A tyrosine on a short helix near the start of the chain is the landmark of this site on large ribosomal subunit protein uL23, from a Planctomycetota bacterium. Nearby lie a proline-bearing strand, the end of another helix and the protein's tail. The binder is a nanobody, numbered sequentially along its chain rather than by an antibody scheme. All structures and binding changes here are a computational model's predictions, not observations.

Target sequence: MDPYQIVKRPLHTEKSVADRDQRHTYHFEVAPDASKEDIKKAIEKIFEVRVADVRTMSRHGKPRRSRMKLVHTSGWKKALVTLAEGDNIDLGY

Starting nanobody: QVQLVESGGGLVQAGASLRLSCAASGSTSGLIILRAGWYRQAPGKQRELVAAIDKRYGTTNYADSVKGRFTISRDRAKNMVYLQMNSLKPEDTAVYYCNFYILLFFEMYSSWGQGTQVTVSS

Co-folded model of the target and the binder:
């Protein structure tokens, strides 16, 4: 599977900044059908880092109006990716 | 979104060289190119990969038909990617497209240029 179809984007929240700074852990939106092993390999390939641990959680879709109906957007998966000591990911900030 | 601009195409004789360039334009502060590549499409054919370069080691991958003649390179400081095309052949005639996979403002996406024509006459 193409790594860029597995890893969708980094997440930027107060919690994600704290986890990065304190626990070497980066938050990503990932493909909902991606396994932890898929995510580990994709992150290592894209960012050229060593991954120590991956945790995932499924997220519920958001309600939206579409053509005058209330629908839910597709769900998504969040990954918490802990890097090996000495590695980091440059997010451009 | 970031726009890509190719340059350096043109009409040349067989055996000549051309250098293609691809630059990102727009709001590019903080832009990171995760992967870059050149693709080409000749009339009546599918778009094919010509050359790609990865971020970390500058690992390159080339189509068999261009190995030894074409070289992909990048200038990381300027966010530019180049394709040096030597010993051009008529079968290299195609529209050449650059493709970047980009991280910018916490967004990851693929971007394509509009293409530049390369024509090699015999």
């Amino acid at each position: 599977m193409d790594p860029y179809q597995i890893v969708k984007r980094p997440l930027h929240t107060e919690k994600s900044v704290a986890d990065r700074d304190q626990r070497h852990t980066y938050h990503f939106e990932v493909a909902p059908d991606a396994s932890k092993e898929d995510i580990k390999k994709a992150i290592e390939k894209i960012f050229e880092v060593r991954v120590a641990d991956v945790r995932t959680m499924s997220r519920h879709g958001k309600p939206r109006r579409s053509r005058m109906k209330l629908v839910h957007t597709s769900g998504w998966k969040k990954a918490l990716v802990t890097l090996a000591e000495g590695d980091n990911i440059d997010l451009g900030y | 979104q970031v726009q890509l601009v190719e340059s350096g195409g043109g009409l040349v004789q067989a055996g000549a060289s051309l250098r293609l360039s691809c630059a990102a334009s727009g709001s590019t502060s903080g832009l990171i190119i995760l992967r870059a590549g050149w693709y080409r499409q000749a009339p009546g054919k599918q778009r094919e990969l010509v050359a790609a370069i990865d971020k970390r080691y500058g690992t390159t991958n080339y189509a068999d038909s261009v190995k030894g003649r074409f070289t992909i390179s990048r200038d990381r400081a300027k966010n530019m990617v180049y394709l040096q095309m030597n010993s051009l052949k008529p079968e290299d005639t195609a529209v050449y497209y650059c493709n970047f996979y980009i991280l910018l403002f916490f967004e990851m996406y693929s971007s394509w240029g509009q293409g530049t024509q390369v024509t090699v006459s015999s």

At the outset, the nanobody's CDR1 reaches that tyrosine, target Y4, along with the helix end and the tail. CDR2 meets target K45 and E48, and CDR3 stretches from target Y4 across the strand to the tail. Each mutant is made from the working design, the best so far, and compared with it. Swaps are always in the nanobody, and target residues are marked as such.

What happens with K55R and Y101L? In CDR2, K55 only grazes target E48, while in CDR3, Y101 rests against target Y4 and hydrogen-bonds to its backbone. The modelled interface deteriorates sharply, leaving no reliable pose. Arginine keeps the charge at a marginal position, so the loss of the ring at 101 is the likelier cause.

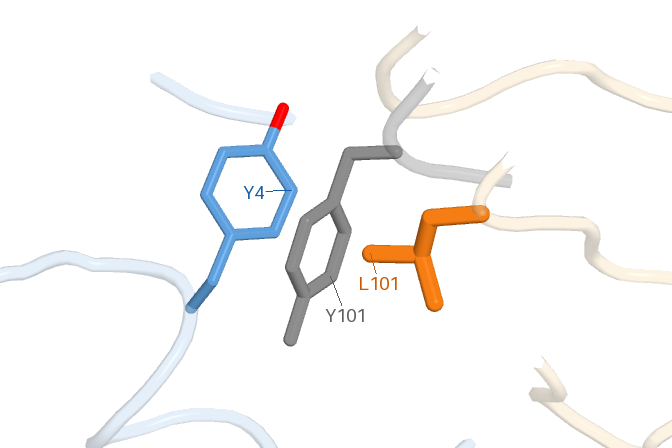
Y101L beside target Y4, with the old side chain gray, the new one orange and the target's residues blue. Here and below, any dashes link polar atoms that lie close in one sampled model; the discussion ignores those that don't recur across predictions.

How do L34N and Y101I fare? L34, in CDR1, touches target Y4, I46 and F47, adjoining the contact that Y101 makes with target Y4. This is a much poorer predicted binder, with no dependable placement. Asparagine brings a polar amide to a greasy patch and isoleucine lacks a flat face, so either could be responsible.

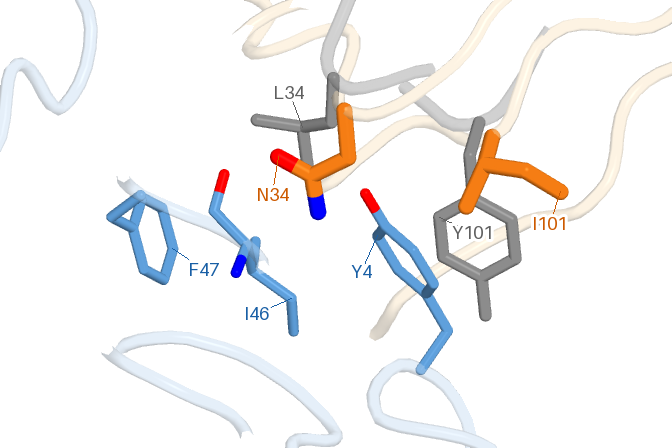
L34N and Y101I, laid onto the earlier design's pose, with target Y4, I46 and F47.

Suppose Y101I comes with R35L and E107R instead? R35 in CDR1 leans on target Y4, as Y101 does, and E107 in CDR3 has no steady partner. The modelled interaction gets far weaker, and the pose is uncertain. Removing the aromatic ring at 101 is the common thread so far, though other swaps have always accompanied it.

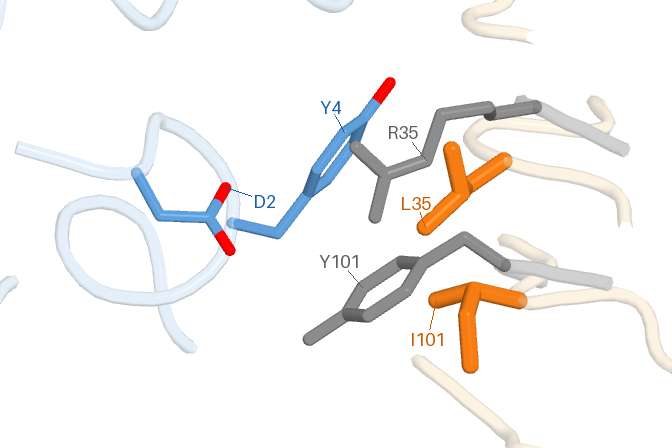
R35L and Y101I near target D2 and Y4.

What about Y101H with S110Q? Y101 offers target Y4 its ring and a hydrogen bond, whereas S110, late in CDR3, makes no lasting contact. The modelled interface improves, and this mutant becomes the working design. H101 still lies against target Y4 without the bond to its backbone, and Q110 finds no steady partner. A flat ring may matter more than the tyrosine hydroxyl, although the contacts do not explain the gain.

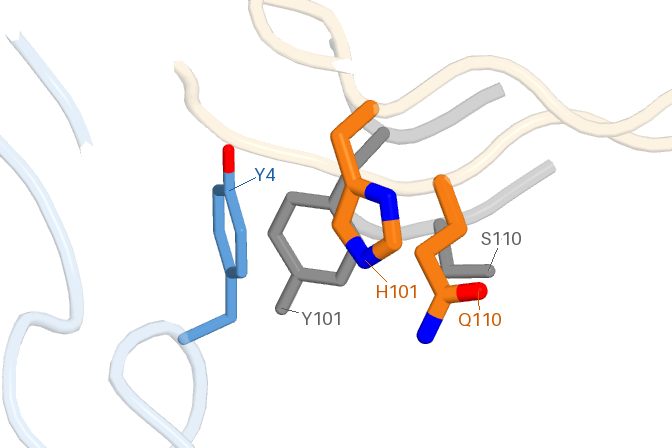
Y101H and S110Q with target Y4.

Where do R56Q and F106T lead? R56 in CDR2 lies along target E48, with hydrogen bonds involving the backbone of each. F106 in CDR3 nestles among target P10, H12, L91 and Y93. Predicted binding falls steeply, and the model cannot settle on a pose. Threonine is probably too short to span those residues, and glutamine gives up a positive charge beside an acidic side chain.

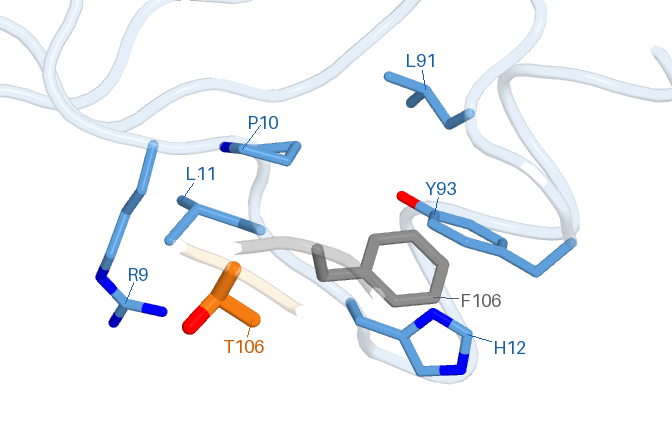
F106T among target P10, H12, L91 and Y93.

Now take L34R and F106M: what follows? L34 covers target Y4, I46 and F47, and F106 sits between the target's strand and tail. The result is a far poorer predicted binder that docks in no convincing way. Methionine at least remains hydrophobic, so suspicion falls more on the charge that arginine carries into the nonpolar patch.

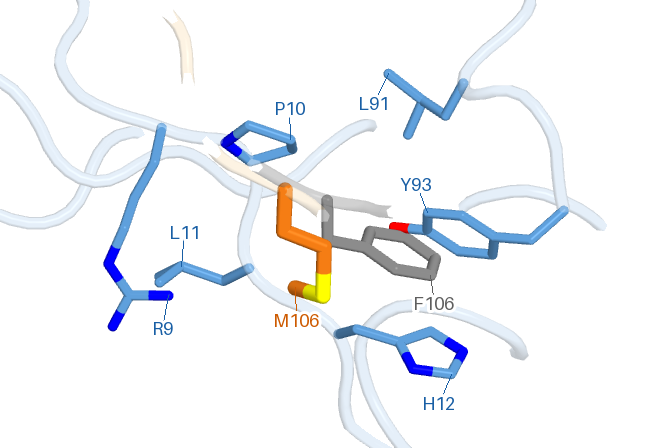
F106M with target P10, H12, L91 and Y93.

What do L103F and F106R do together? Both are in CDR3, where L103 and F106 share target P10 and L91, and F106 also reaches target H12 and Y93. The modelled interface deteriorates badly and has no trustworthy arrangement. A ring at 103 may crowd the space, while arginine at 106 would place a charge among largely nonpolar neighbours.

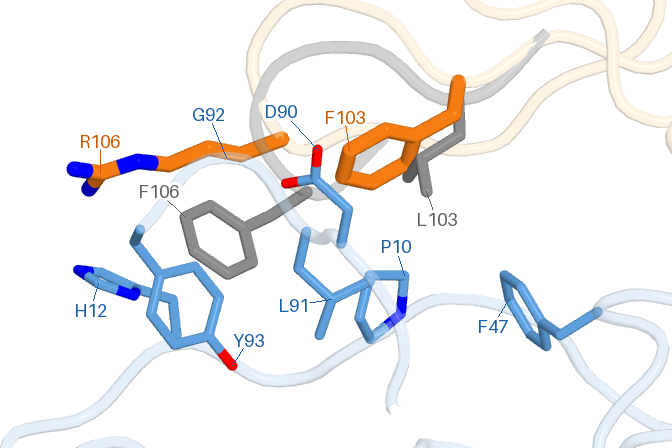
F106R and L103F near target P10, H12, L91 and Y93.

And I32R with Y57F? I32 in CDR1 touches target D90 and L91 in the tail. Y57 in CDR2 rests on target E48 and hydrogen-bonds to it through its own backbone. The modelled interaction weakens greatly, with no clear pose. Phenylalanine could keep that backbone bond, so arginine may be the problem, suiting target L91 poorly despite the aspartate next door.

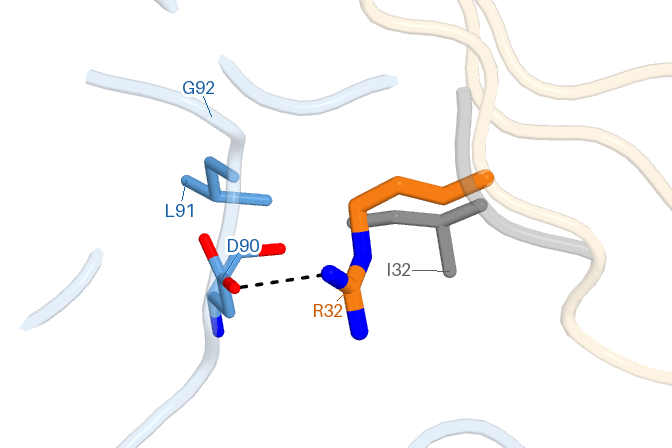
I32R beside target D90, L91 and G92.

How does the pair R56K and L103I turn out? R56 is hydrogen-bonded to target E48, and L103 lies against target P10 and L91. Although charge and greasiness are preserved, this is a much poorer predicted binder whose position is unresolved. Shape may be the issue: lysine lacks arginine's broad hydrogen-bonding tip, and isoleucine branches closer to the backbone than leucine.

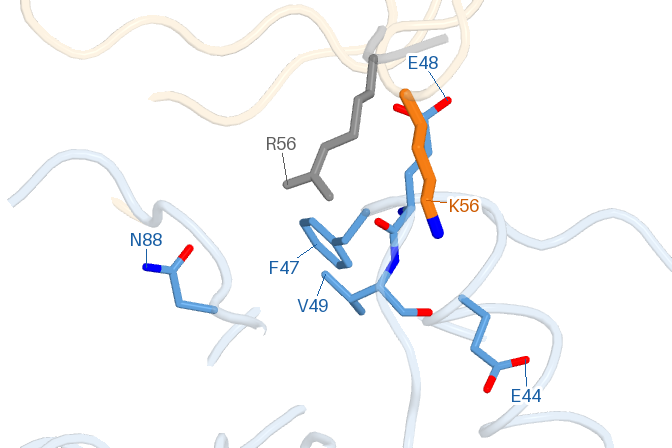
R56K, laid onto the earlier design's pose, near target E48, V49 and N88.

What comes of Y57H and F106E? Y57 flanks target E48, and F106 contacts target P10, H12, L91 and Y93. The modelled interface deteriorates severely, and no credible pose emerges. Burying glutamate against proline and leucine would cost it its surrounding water, a plausible reason, though the smaller ring at 57 may contribute.

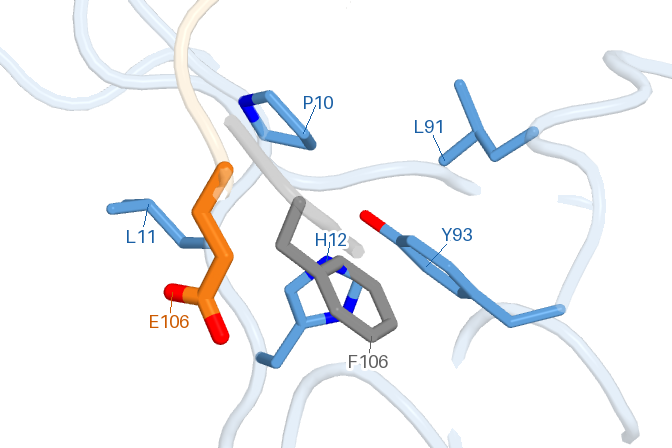
F106E among target P10, H12, L91 and Y93.

What if H101L is paired with F106M? H101 leans on target Y4, while F106 occupies the patch around target P10 and L91. The modelled interaction gets much weaker, and the nanobody has no firm placement. Once again a mutant without a ring at 101 fares badly, which leaves methionine at 106 hard to judge.

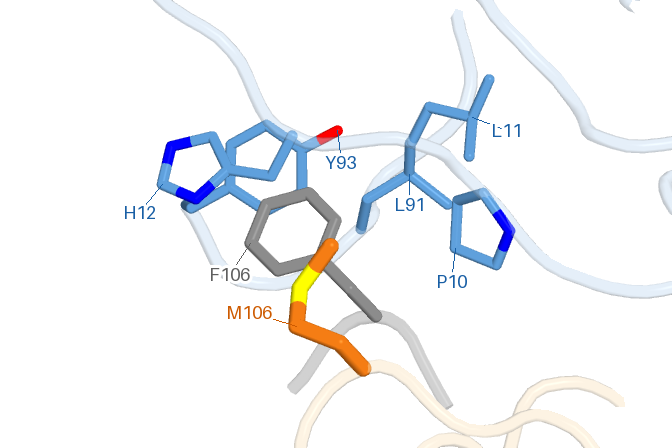
F106M near target P10, H12, L91 and Y93.

How do I32E, R56I and L103F act in combination? I32 meets target D90 and L91, R56 holds target E48, and L103 touches target P10 and L91. They make a far poorer predicted binder, without a dependable pose. Each has a possible cost: glutamate may repel target D90, isoleucine has no polar tip, and phenylalanine may be too bulky.

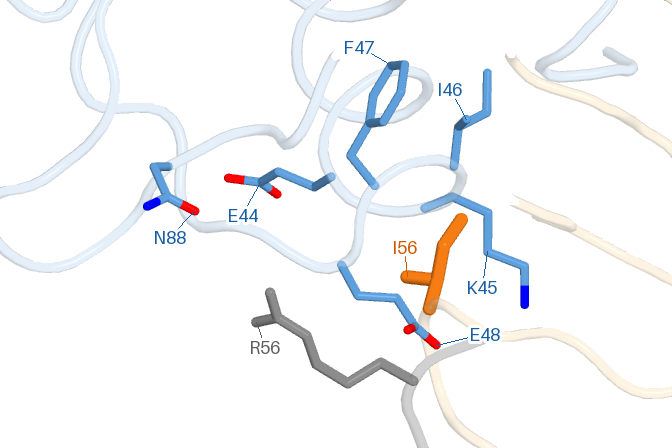
R56I, laid onto the earlier design's pose, near target F47, E48 and N88.

What is the effect of I32P and L103Y? I32 and L103 both contact target L91, with I32 also beside target D90 and L103 beside target P10. The modelled interface deteriorates heavily, and its geometry is left in doubt. Proline may bend CDR1 out of shape, and tyrosine may overfill a space that leucine fits.

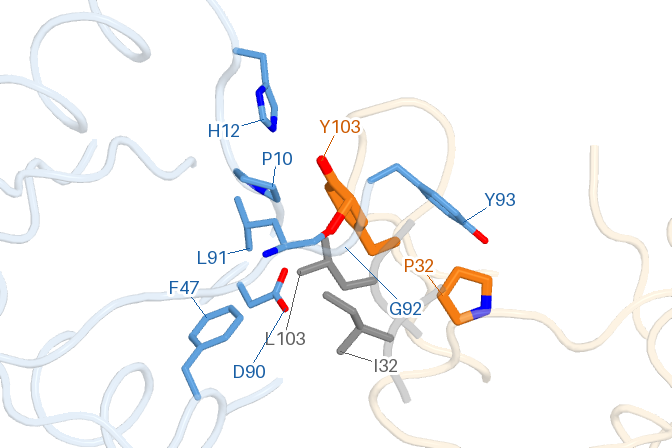
L103Y and I32P near target P10, D90 and L91.

What happens when F106M joins M108F? F106 touches target P10, H12, L91 and Y93, while M108, also in CDR3, lies across target Y4, V7, R9, P10 and I46. This is a better predicted binder and takes over as the working design. M106 keeps the same partners, and F108 adds target K8 and F47, suggesting that a ring fills this hollow more fully. Elsewhere R56 gains target V49 and a salt bridge to target D87. L34 slips off target Y4 and I46, and D54 in CDR2 trades its salt bridge with target K45 for contact with target E48. Since methionine is acceptable at 106 here, its earlier setbacks more likely came from the accompanying swaps.

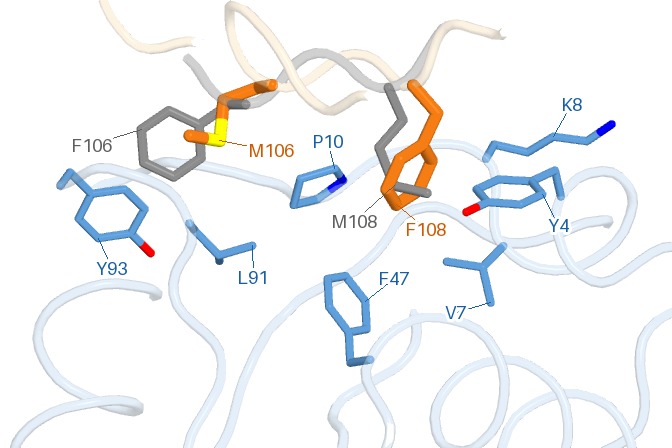
M108F and F106M with target Y4, V7, K8, P10, F47, L91 and Y93.

What about R35V, D54F and H101F together? R35 by now has no steady contact, D54 sits close to the like charge of target E48, and H101 touches and hydrogen-bonds to target Y4. The modelled interface improves greatly, making this the working design. V35 reaches target Y4, F54 lies against target K45 and E48, and F101 spans target Y4 and I46. L34 regains target I46, and F108 forms a backbone-to-backbone hydrogen bond with target K8, though it leaves target Y4 and a few tail contacts lapse. Relief of charge repulsion and better nonpolar cover probably help, but no swap can be credited alone.

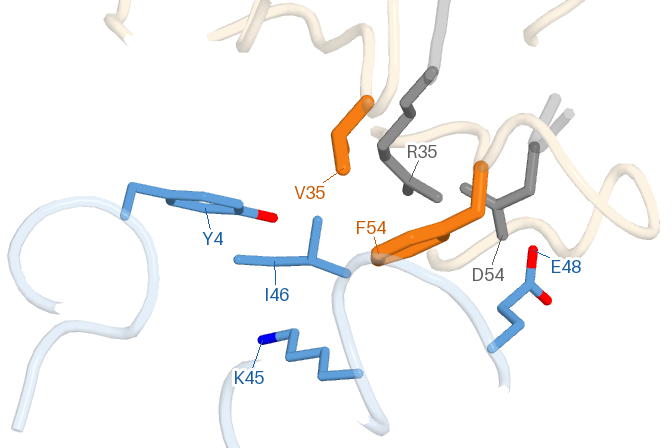
D54F and R35V near target Y4, K45, I46 and E48.

Where do V35I, F54K and F108M take things? V35 touches target Y4, and F54 covers target K45 and E48. F108 sits among target V7, K8, R9, P10, F28 and F47. The modelled interaction gets weaker. I35 keeps its contact, and K54 stays by target E48 while hydrogen-bonding to the backbone of target K45. M108 keeps the backbone bond but loses its packing against target K8 and F28, and R56 loses its backbone bond to target E48. The new polar contact apparently cannot make up for these losses.

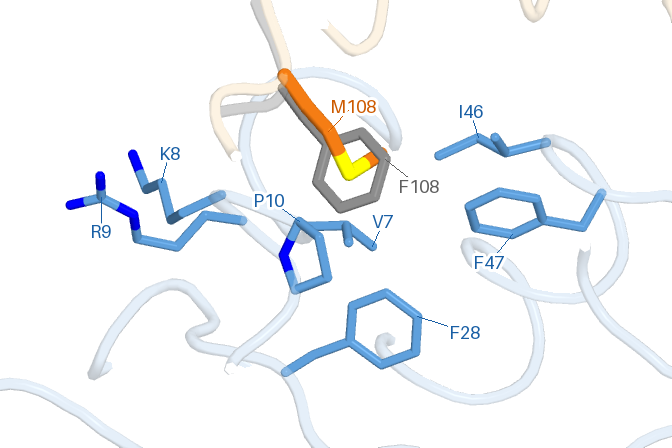
F108M among target V7, K8, R9, P10, F28 and F47.

How does V35I fare alongside F101L? V35 and F101 both meet target Y4, and F101 extends to target I46. The mutant is a much poorer predicted binder. I35 has no steady contact, and L101 keeps only target Y4. Q110 gains a hydrogen bond to target Y4, but F108 loses target F28 and its backbone bond to target K8. The ring at 101 may therefore help seat the rest of CDR3.

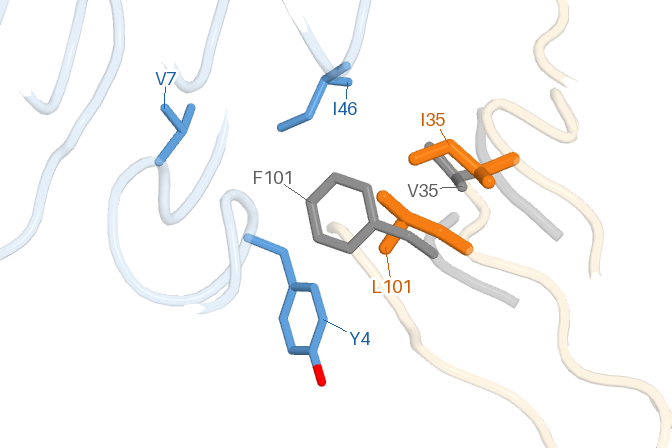
F101L and V35I with target Y4, V7 and I46.

What do F54R and F108E bring? F54 rests on target K45 and E48, and F108 fills the hollow lined by target V7, P10, F28 and F47. The modelled interface deteriorates drastically, with no reliable docking. Glutamate probably suits that greasy lining poorly, even with target K8 and R9 nearby, and arginine at 54 may be repelled by target K45.

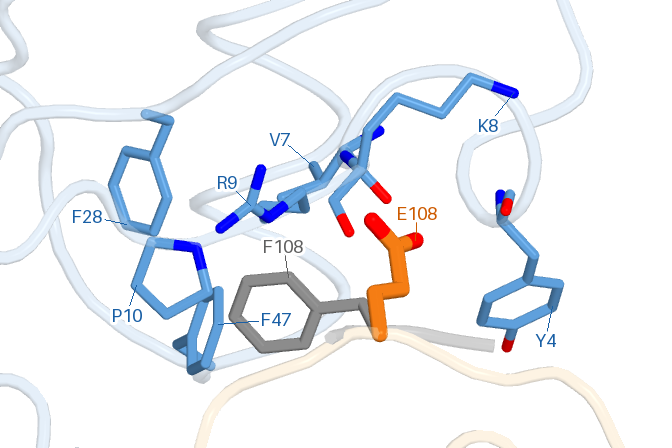
F108E, laid onto the earlier design's pose, near target V7, K8, R9, P10, F28 and F47.

And what of R56P, Y57F and F108L? R56 and Y57 both bind target E48 through their backbones, and R56 also reaches target V49, D87 and N88. F108 lies between the target's strand and target F47. The modelled interaction gets far weaker, and the pose is indeterminate. Proline has neither a backbone NH nor a charged tip, so it probably undoes that network, while leucine may underfill the hollow.

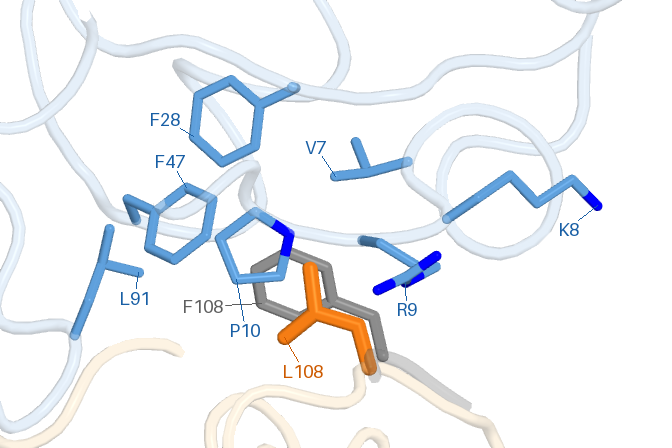
F108L, laid onto the earlier design's pose, among target V7, P10, F28 and F47.

The best design overall is the working design that emerged from R35V, D54F and H101F. Relative to the start it carries R35V, D54F, Y101F, F106M, M108F and S110Q. It is a far better predicted binder, and its interface is modelled with confidence.

Final nanobody: QVQLVESGGGLVQAGASLRLSCAASGSTSGLIILVAGWYRQAPGKQRELVAAIFKRYGTTNYADSVKGRFTISRDRAKNMVYLQMNSLKPEDTAVYYCNFFILLFMEFYQSWGQGTQVTVSS

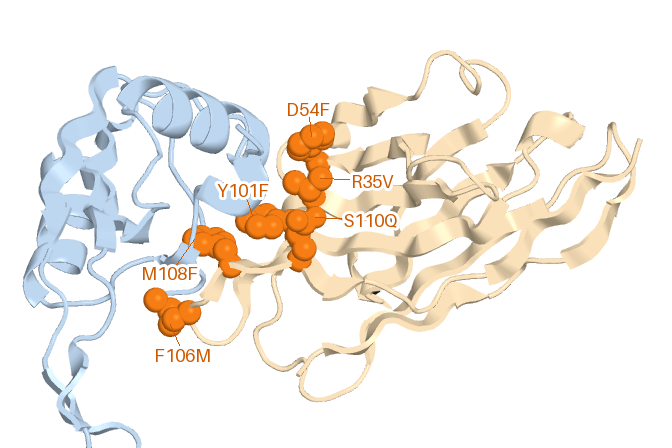
The whole final complex, with the target pale blue, the binder pale orange and the side chains that differ from the start as orange spheres.

Against this target, the predictions favor a broad hydrophobic surface with a polar anchor at one edge. Around target Y4 and I46 they favor an aromatic ring at binder position 101, supported by valine at 35 and by leucine at 34, which also covers target F47. Phenylalanine at 108 suits the hollow formed by target V7, P10, F28 and F47, with its backbone bonded to target K8. Toward the target's tail, the preferred set is isoleucine at 32, leucine at 103 and methionine or phenylalanine at 106. The anchor is target E48, held by the backbones of binder R56 and Y57 and by binder T59, with R56 also pairing with target D87 and a neutral ring at 54 alongside.

The predictions disfavor leucine or isoleucine at 101, charged or small polar side chains at 32, 34, 106 and 108, bulky rings at 103, and replacements of R56 or Y57. Because every mutant combines swaps, these preferences are inferred from patterns, and the ring at 101 is the best supported.